Interviewer: The target is a Zymobacter GTPase-activating protein that regulates ARFs, and the starting design is a 65-residue minibinder.

Target sequence: MTVATWTIDAYSLHWPLTAADGTTIDTLALKPILHGDHARIIEAYGDDDDRLIQLLSVSSGVDASVLEELRRPDYNSLAVRIAELVTQDAAHFMGSDRAARQDPDAPELLLPITVNGQQITSVTLSVPTLKASRLMTKYKTAYERAEFITAHCTGLMLPDLALLSVPDWNTLQERINDFLNETADSFQTGM

Starting design: MSAREDRIEFKVERFRFVYPGMPAEFIRRFLESVNFRGKTFSELAEALEREAKDNELLSGFRRRR

Backbone model:
């Protein structure tokens, strides 16, 4: 299907929640988690459960204080779903036909982003220069280095990178890791 | 810190999210010992679980169910 879209399951709570306004919540609609939100949450919280609650909050739109009242088995089920949204590669969420057609140097985005009013549905990667890889080392943290080299390889600005879904970000990181660490003979030159 | 060390650390964090309580050093040594190029996250996770089961001190760790 050439017009495949990413669909994320709604989760039906076994034990419904009550929102602050008294409304019953019996279903959580989980949206893709964006790289910018993921990075912010990982930086802001050290505790694993705090991170999960905050990720679940941005994904569902439900306040973290309400989510603290989740019954443990529902929390456990939701934690599995959240883990997939932030740890898997984009291909995990594609059908096998679409995944097999991906060009690693121009992967399709599961979640299109808008850049300067234009929708971007795929990202083309340029191989970094030695100069860029040396400039990358001037940044103090692994996160800053990843942001710099990803912006260089994609031509996107940092605010645009924040809009990528985490699986799309993970896919780009895998190819960029190849560029930075593999020798040239490990890349295909065609038939 | 080298570009490879950064990439391993990002993978360690992803695996720690899936396997809460698994020691980061164990995951790091695993990642340093394998060629993870061309492998999906799920394929690496299965290999990590096999490595953990072969280690007497870690045989009880489980992926989030």
């Amino acid at each position: 299907m050439t017009v495949a879209t990413w669909t994320i399951d709604a989760y039906s709570l076994h034990w419904p929640l009550t929102a602050a306004d008294g409304t019953t919540i019996d279903t959580l609609a989980l949206k893709p988690i964006l790289h910018g939100d993921h990075a912010r949450i990982i930086e802001a919280y050290g505790d694993d459960d705090d991170r999960l609650i905050q990720l679940l909050s941005v994904s569902s739109g439900v306040d973290a204080s309400v989510l603290e009242e989740l019954r443990r088995p529902d929390y456990n089920s939701l934690a599995v779903r959240i883990a997939e949204l932030v740890t898997q590669d984009a291909a995990h969420f594609m059908g096998s036909d679409r995944a097999a057609r991906q060009d690693p140097d121009a992967p399709e985005l599961l979640l299109p982003i808008t850049v300067n009013g234009q929708q971007i549905t795929s990202v083309t990667l340029s191989v970094p220069t030695l100069k860029a890889s040396r400039l990358m080392t001037k940044y103090k943290t692994a996160y800053e280095r990843a942001e710099f080299i990803t912006a260089h390889c994609t031509g996107l600005m940092l605010p645009d990178l924040a809009l990528l879904s985490v699986p799309d970000w993970n896919t780009l990181q895998e190819r960029i890791n190849d560029f930075l660490n593999e020798t040239a003979d490990s890349f295909q030159t065609g038939m | 810190m080298s570009a490879r060390e950064d990439r391993i650390e990002f993978k360690v964090e992803r695996f720690r999210f899936v396997y809460p309580g698994m020691p980061a050093e164990f995951i790091r040594r695993f990642l340093e010992s394998v060629n993870f190029r061309g492998k999906t996250f799920s394929e690496l996770a299965e290999a990590l679980e096999r490595e953990a089961k072969d280690n007497e001190l870690l045989s009880g760790f489980r992926r989030r169910r």

How does the binder sit?

Designer: All structures and binding effects here are computed, not measured. The binder's first helix makes most of the contacts. Its D6 forms a salt bridge with target R145, K11 with target E174, and R14 with target D89 and E174, while F17 nestles among target L52, L55, A83, V86 and T87. Binder R37 reaches from a loop to target D178 and S186. On the third helix, F41 and S42 meet target T87 through D89.

Interviewer: Does R14->Q with F41->Y improve binding, or is it a liability?

Designer: It's a large predicted liability, so the starting design remains the parent, the best design so far. Binder Q14 still touches target T87 but loses arginine's salt bridges and its hydrogen bond to the T87 backbone. Binder position 41 also loses its backbone hydrogen bond to target D89. Removing a positive charge beside acidic residues is a plausible cause, though this step doesn't separate the substitutions.

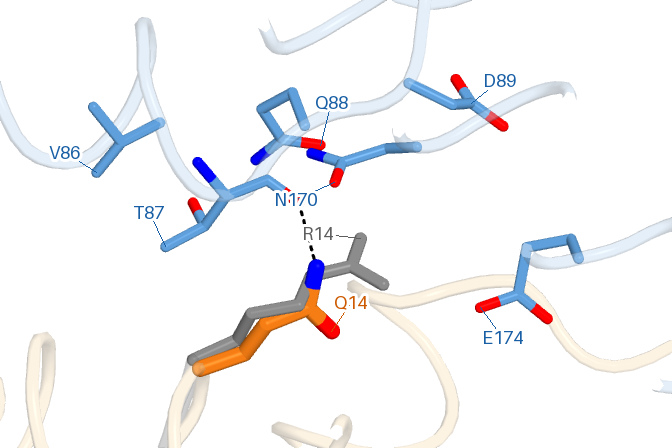
R14->Q near target T87, D89 and E174, with the old side chain gray, the new one orange and target residues blue. Here and below, any dashes link polar atoms that lie close in one sampled model; the discussion ignores those that don't recur across predictions.

Interviewer: What happens to binding with A3->S and R14->H?

Designer: It is predicted to fall sharply. In the parent, A3 rests against target L180 and R14 pairs with target D89 and E174. The variant can't be placed reliably, so its contacts are unknown. Histidine is shorter than arginine and mostly uncharged, which again casts suspicion on position 14.

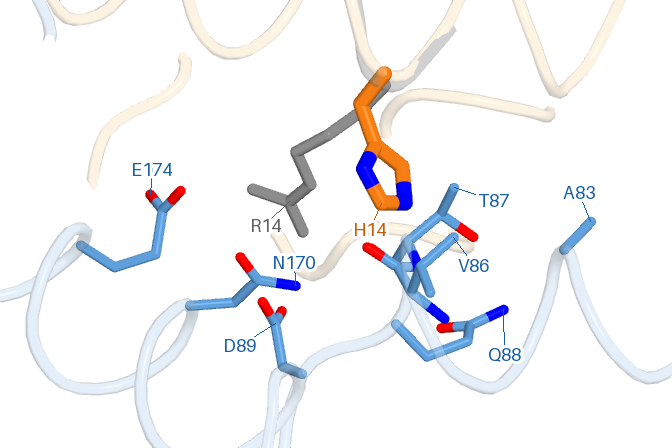
R14->H, laid onto the parent's pose, near target T87, D89 and E174.

Interviewer: Is V18->L with F36->Y predicted to improve on the parent?

Designer: No, it's roughly equal, and neither is kept. Binder V18 leans on target T87, whereas leucine only grazes target A83. Loop residue F36 has no consistent partner, and tyrosine just brushes target N177. Neither larger side chain seems to find much to hold.

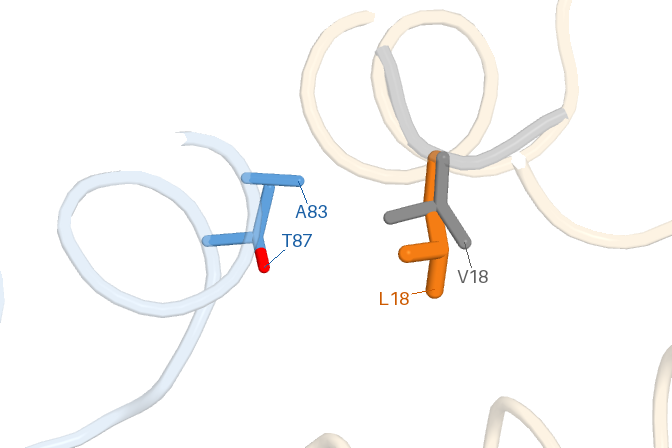
V18->L beside target A83 and T87.

Interviewer: Does M1->V help binding or hurt it?

Designer: It helps in the prediction, and this variant becomes the parent. Methionine at the binder's tip hardly reaches target R145, while valine settles against it. Binder F17 also gains contact with target R51. A compact, branched side chain may be easier to hold in place than flexible methionine.

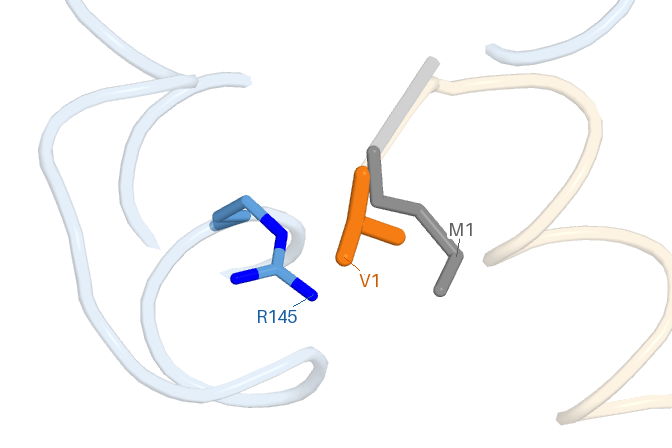
M1->V beside target R145.

Interviewer: What happens with R14->K and R37->P?

Designer: Predicted binding drops steeply, so the parent stays. Binder K14 keeps the charge and hydrogen-bonds to target N170, but loses the links to target E174 and the T87 backbone. Binder P37 touches only target E182, giving up the salt bridge to target D178 and hydrogen bonds to S186. Arginine's long reach and forked tip may matter at either site.

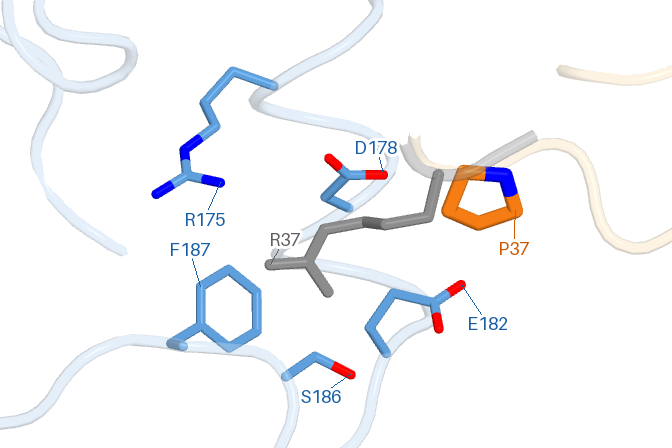
R37->P near target D178, E182 and S186.

Interviewer: Is F17->Y with S42->D an improvement on the parent?

Designer: Yes, a predicted improvement, and both carry forward. Binder Y17 keeps its ring against target L52, L55, V86 and T87 and adds a hydrogen bond to target H38. Binder D42 hydrogen-bonds to target Q88, as serine does. Tyrosine appears to suit a greasy pocket with a polar edge, but the gain belongs to the pair.

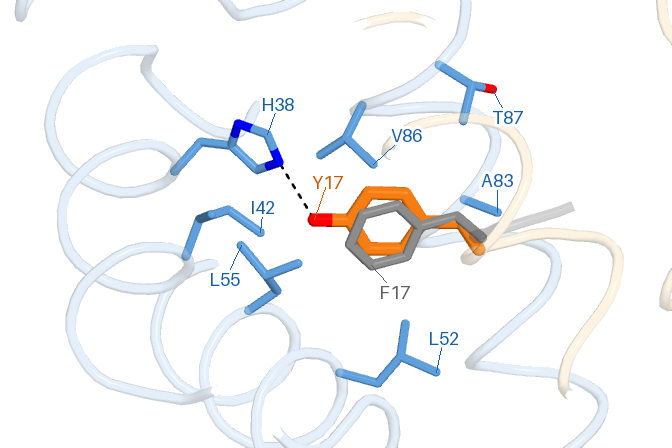
F17->Y among target H38, L52, L55, V86 and T87.

Interviewer: Does F10->Q improve binding, or is it a liability?

Designer: Neither; it's predicted to be neutral and isn't kept. On the binder's first helix, F10 lies against target A142, Y143 and A146. Glutamine instead hydrogen-bonds to target Q173 and N177, apparently an even trade of packing for polar contacts.

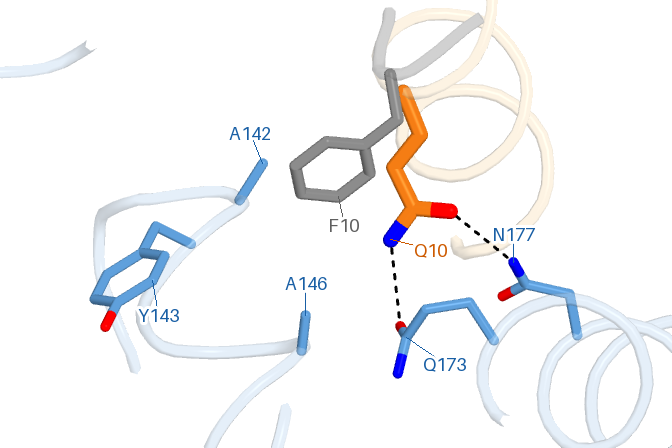
F10->Q with target A142, Y143, A146, Q173 and N177.

Interviewer: What happens to binding in the R37->K variant?

Designer: It is expected to stay put, and arginine remains. In this parent, binder R37 forms salt bridges with target D178 and E182 and a hydrogen bond with S186. Lysine merely rests against target E182. The contacts don't explain why that loss costs so little.

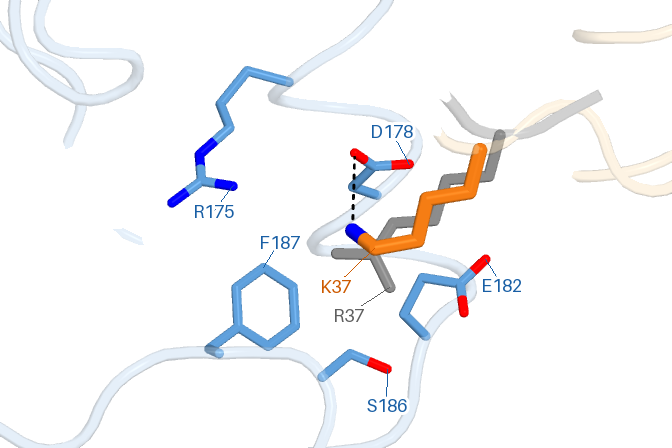
R37->K near target D178, E182 and S186.

Interviewer: Is A3->F predicted to beat the parent?

Designer: No, it's about level, so alanine stays. Near the start of the binder's first helix, A3 touches only target L180, while phenylalanine also spreads over target S133, M136 and T137. Covering more surface brings no evident benefit here.

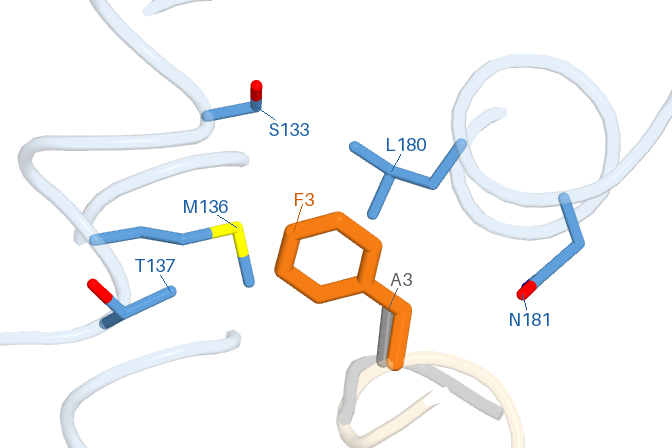
A3->F with target S133, M136, T137 and L180.

Interviewer: Is K11->Y a help or a liability?

Designer: It improves predicted binding and joins the parent. Binder K11 has a salt bridge to target E174, which tyrosine only skims, so the direct contact doesn't explain the gain. Its neighbours may contribute: binder R7 swaps its salt bridge with target E174 for one with E182, and binder F10 moves from target A142 and Y143 to N170 and Q173.

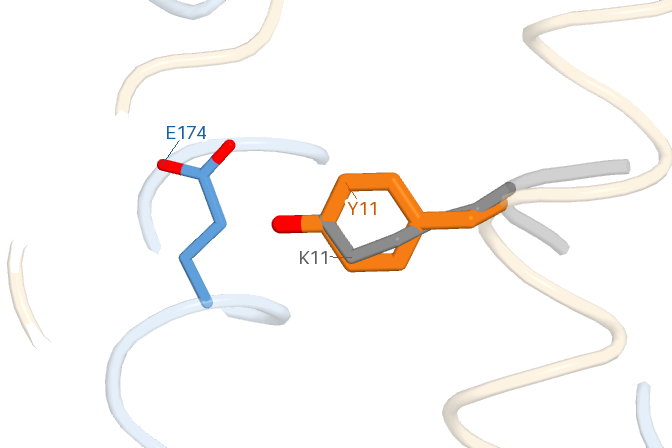
K11->Y beside target E174.

Interviewer: What happens with D6->W and R16->Y, both on the first helix?

Designer: Computed binding goes down a long way, and both are dropped. Binder W6 touches a broad patch including target M136, I149 and L180, but forfeits the salt bridge to target R145. Binder Y16 hydrogen-bonds to target D48, replacing arginine's salt bridge there and its hydrogen bond to the target G46 backbone. The lost charge pairs may outweigh the added packing, though either substitution could be responsible.

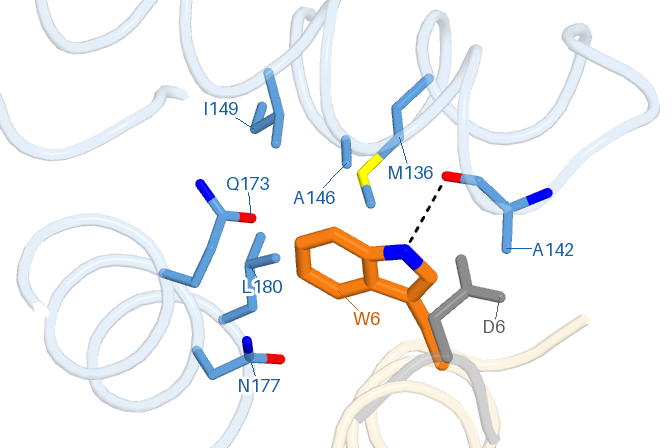
D6->W among target M136, A142, I149 and L180.

Interviewer: With Y11 now in the binder, is R37->K an improvement?

Designer: No, it's again predicted to be roughly equal, and isn't kept. Lysine preserves the contacts with target D178, E182, S186 and F187 and the hydrogen bond to the S186 backbone. It lacks the D178 salt bridge, which therefore looks dispensable.

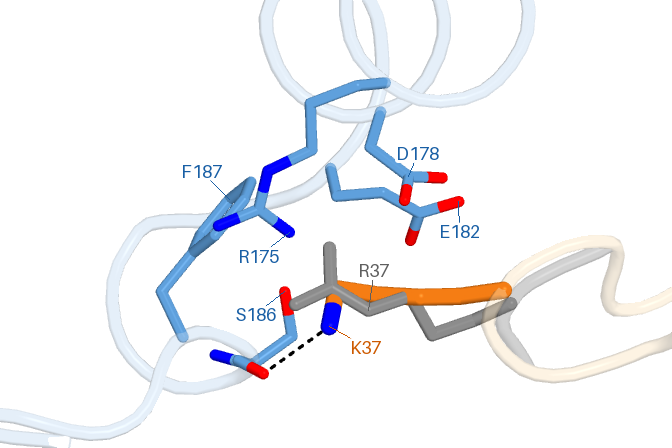
R37->K with target D178, E182, S186 and F187.

Interviewer: Does A3->F with R7->A improve binding, or is it a liability?

Designer: It's a severe predicted liability. In the parent, A3 sits at the fringe of target L180 and N181, and R7, a helical turn along, forms salt bridges with target D178 and E182. No dependable bound arrangement emerges for the variant. A3->F alone is neutral on an earlier parent, so I suspect R7->A or the combination.

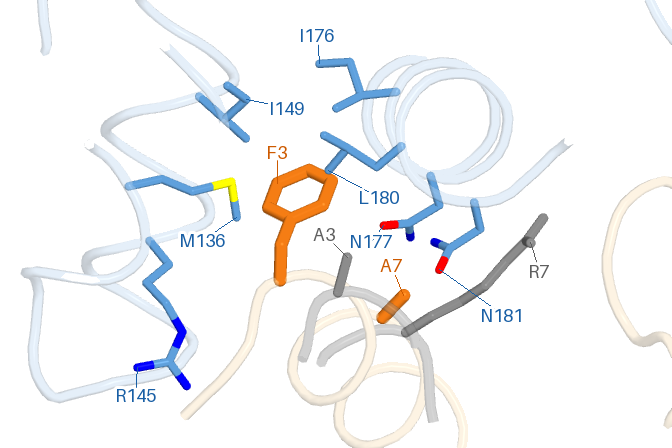
A3->F and R7->A, laid onto the parent's pose, near target M136, N177, L180 and N181.

Interviewer: What happens when R7->A comes with F10->Q instead?

Designer: Modelled binding holds steady, and the parent stays. Binder A7 loses the salt bridges but still touches target N177. Binder Q10 trades the ring's contact with target N170 for hydrogen bonds to target Q173 and N177. So R7 isn't always required; perhaps the glutamine compensates.

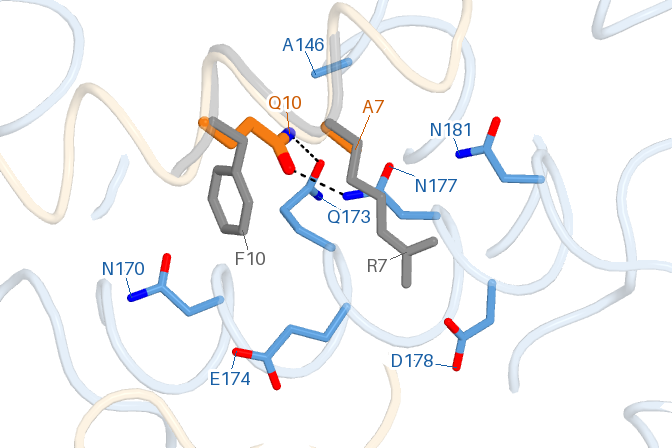
R7->A and F10->Q near target N170, Q173, N177 and D178.

Interviewer: Is A3->F with F10->Q predicted to improve on the parent?

Designer: No, it's about equal, and neither is adopted. Binder F3 again covers target S133, M136, T137 and L180, and Q10 again bonds to target Q173 and N177. Both A3->F and R7->A are thus tolerated alongside F10->Q, which suggests their poor result together depends on context.

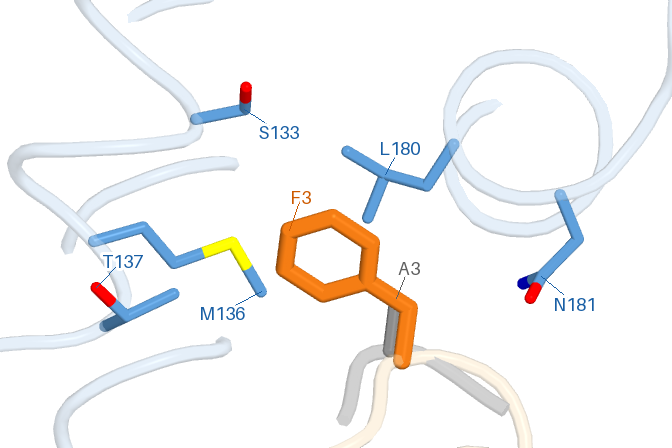
A3->F near target S133, M136, T137 and L180.

Interviewer: Does F41->H help binding or hurt it?

Designer: It hurts predicted binding greatly, so phenylalanine stays. Binder F41 simply lies against target T87. Histidine keeps that contact and adds hydrogen bonds involving target T87, D89 and E174. Meanwhile binder R14 loses its bond to the target T87 backbone, and binder E13 its salt bridge to target R51. Histidine may compete with R14, but that backbone bond also disappears in the favorable step with F17->Y and S42->D, so the contacts don't fully explain the drop.

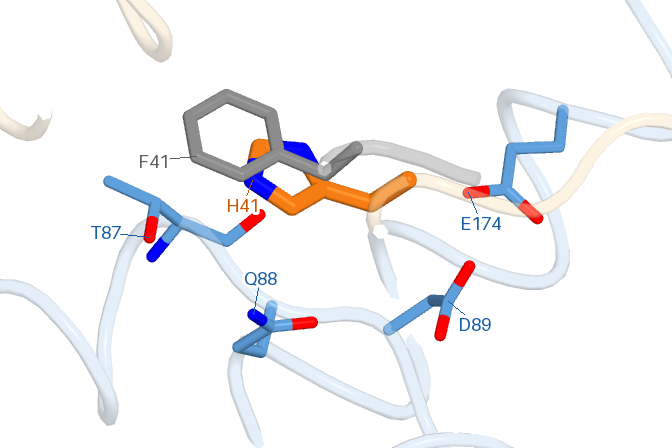
F41->H with target T87, Q88, D89 and E174.

Interviewer: Which design comes out best overall?

Designer: The one carrying M1->V, K11->Y, F17->Y and S42->D, which is predicted to bind far better than the start and has a confidently modelled interface.

Final design: VSAREDRIEFYVERFRYVYPGMPAEFIRRFLESVNFRGKTFDELAEALEREAKDNELLSGFRRRR

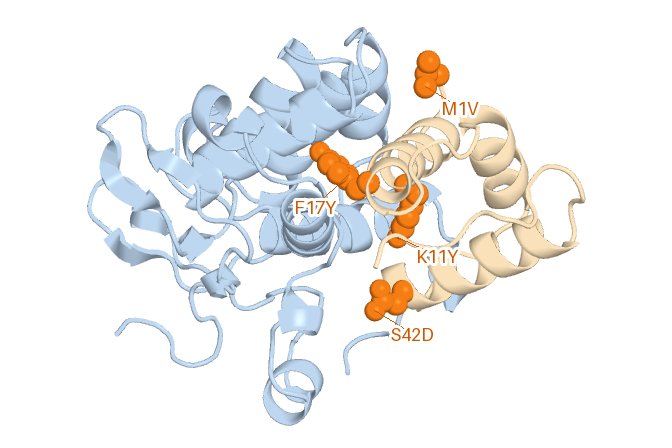
The final complex, with the target pale blue, the binder pale orange and side chains that differ from the start as orange spheres.

Interviewer: What does this target want from a binder?

Designer: The predictions favor a first helix that combines charge pairs with a well-seated ring. Binder R14 links target E174 and T87, and every variant replacing it fares far worse, though always with a second substitution. Binder D6 and R16 match target R145 and D48, and are best not traded together for aromatics. Binder Y17 occupies the pocket by target L52, L55 and H38, and is favored together with D42 facing target Q88. Valine at binder position 1 and tyrosine at 11 each help as single substitutions.

At binder position 41, the predictions favor nonpolar phenylalanine against target T87 and disfavor histidine. Position 37 accepts arginine or lysine, and position 10 phenylalanine or glutamine. They argue against combining A3->F with R7->A, and against assuming that more bulk or more hydrogen bonds will improve a design.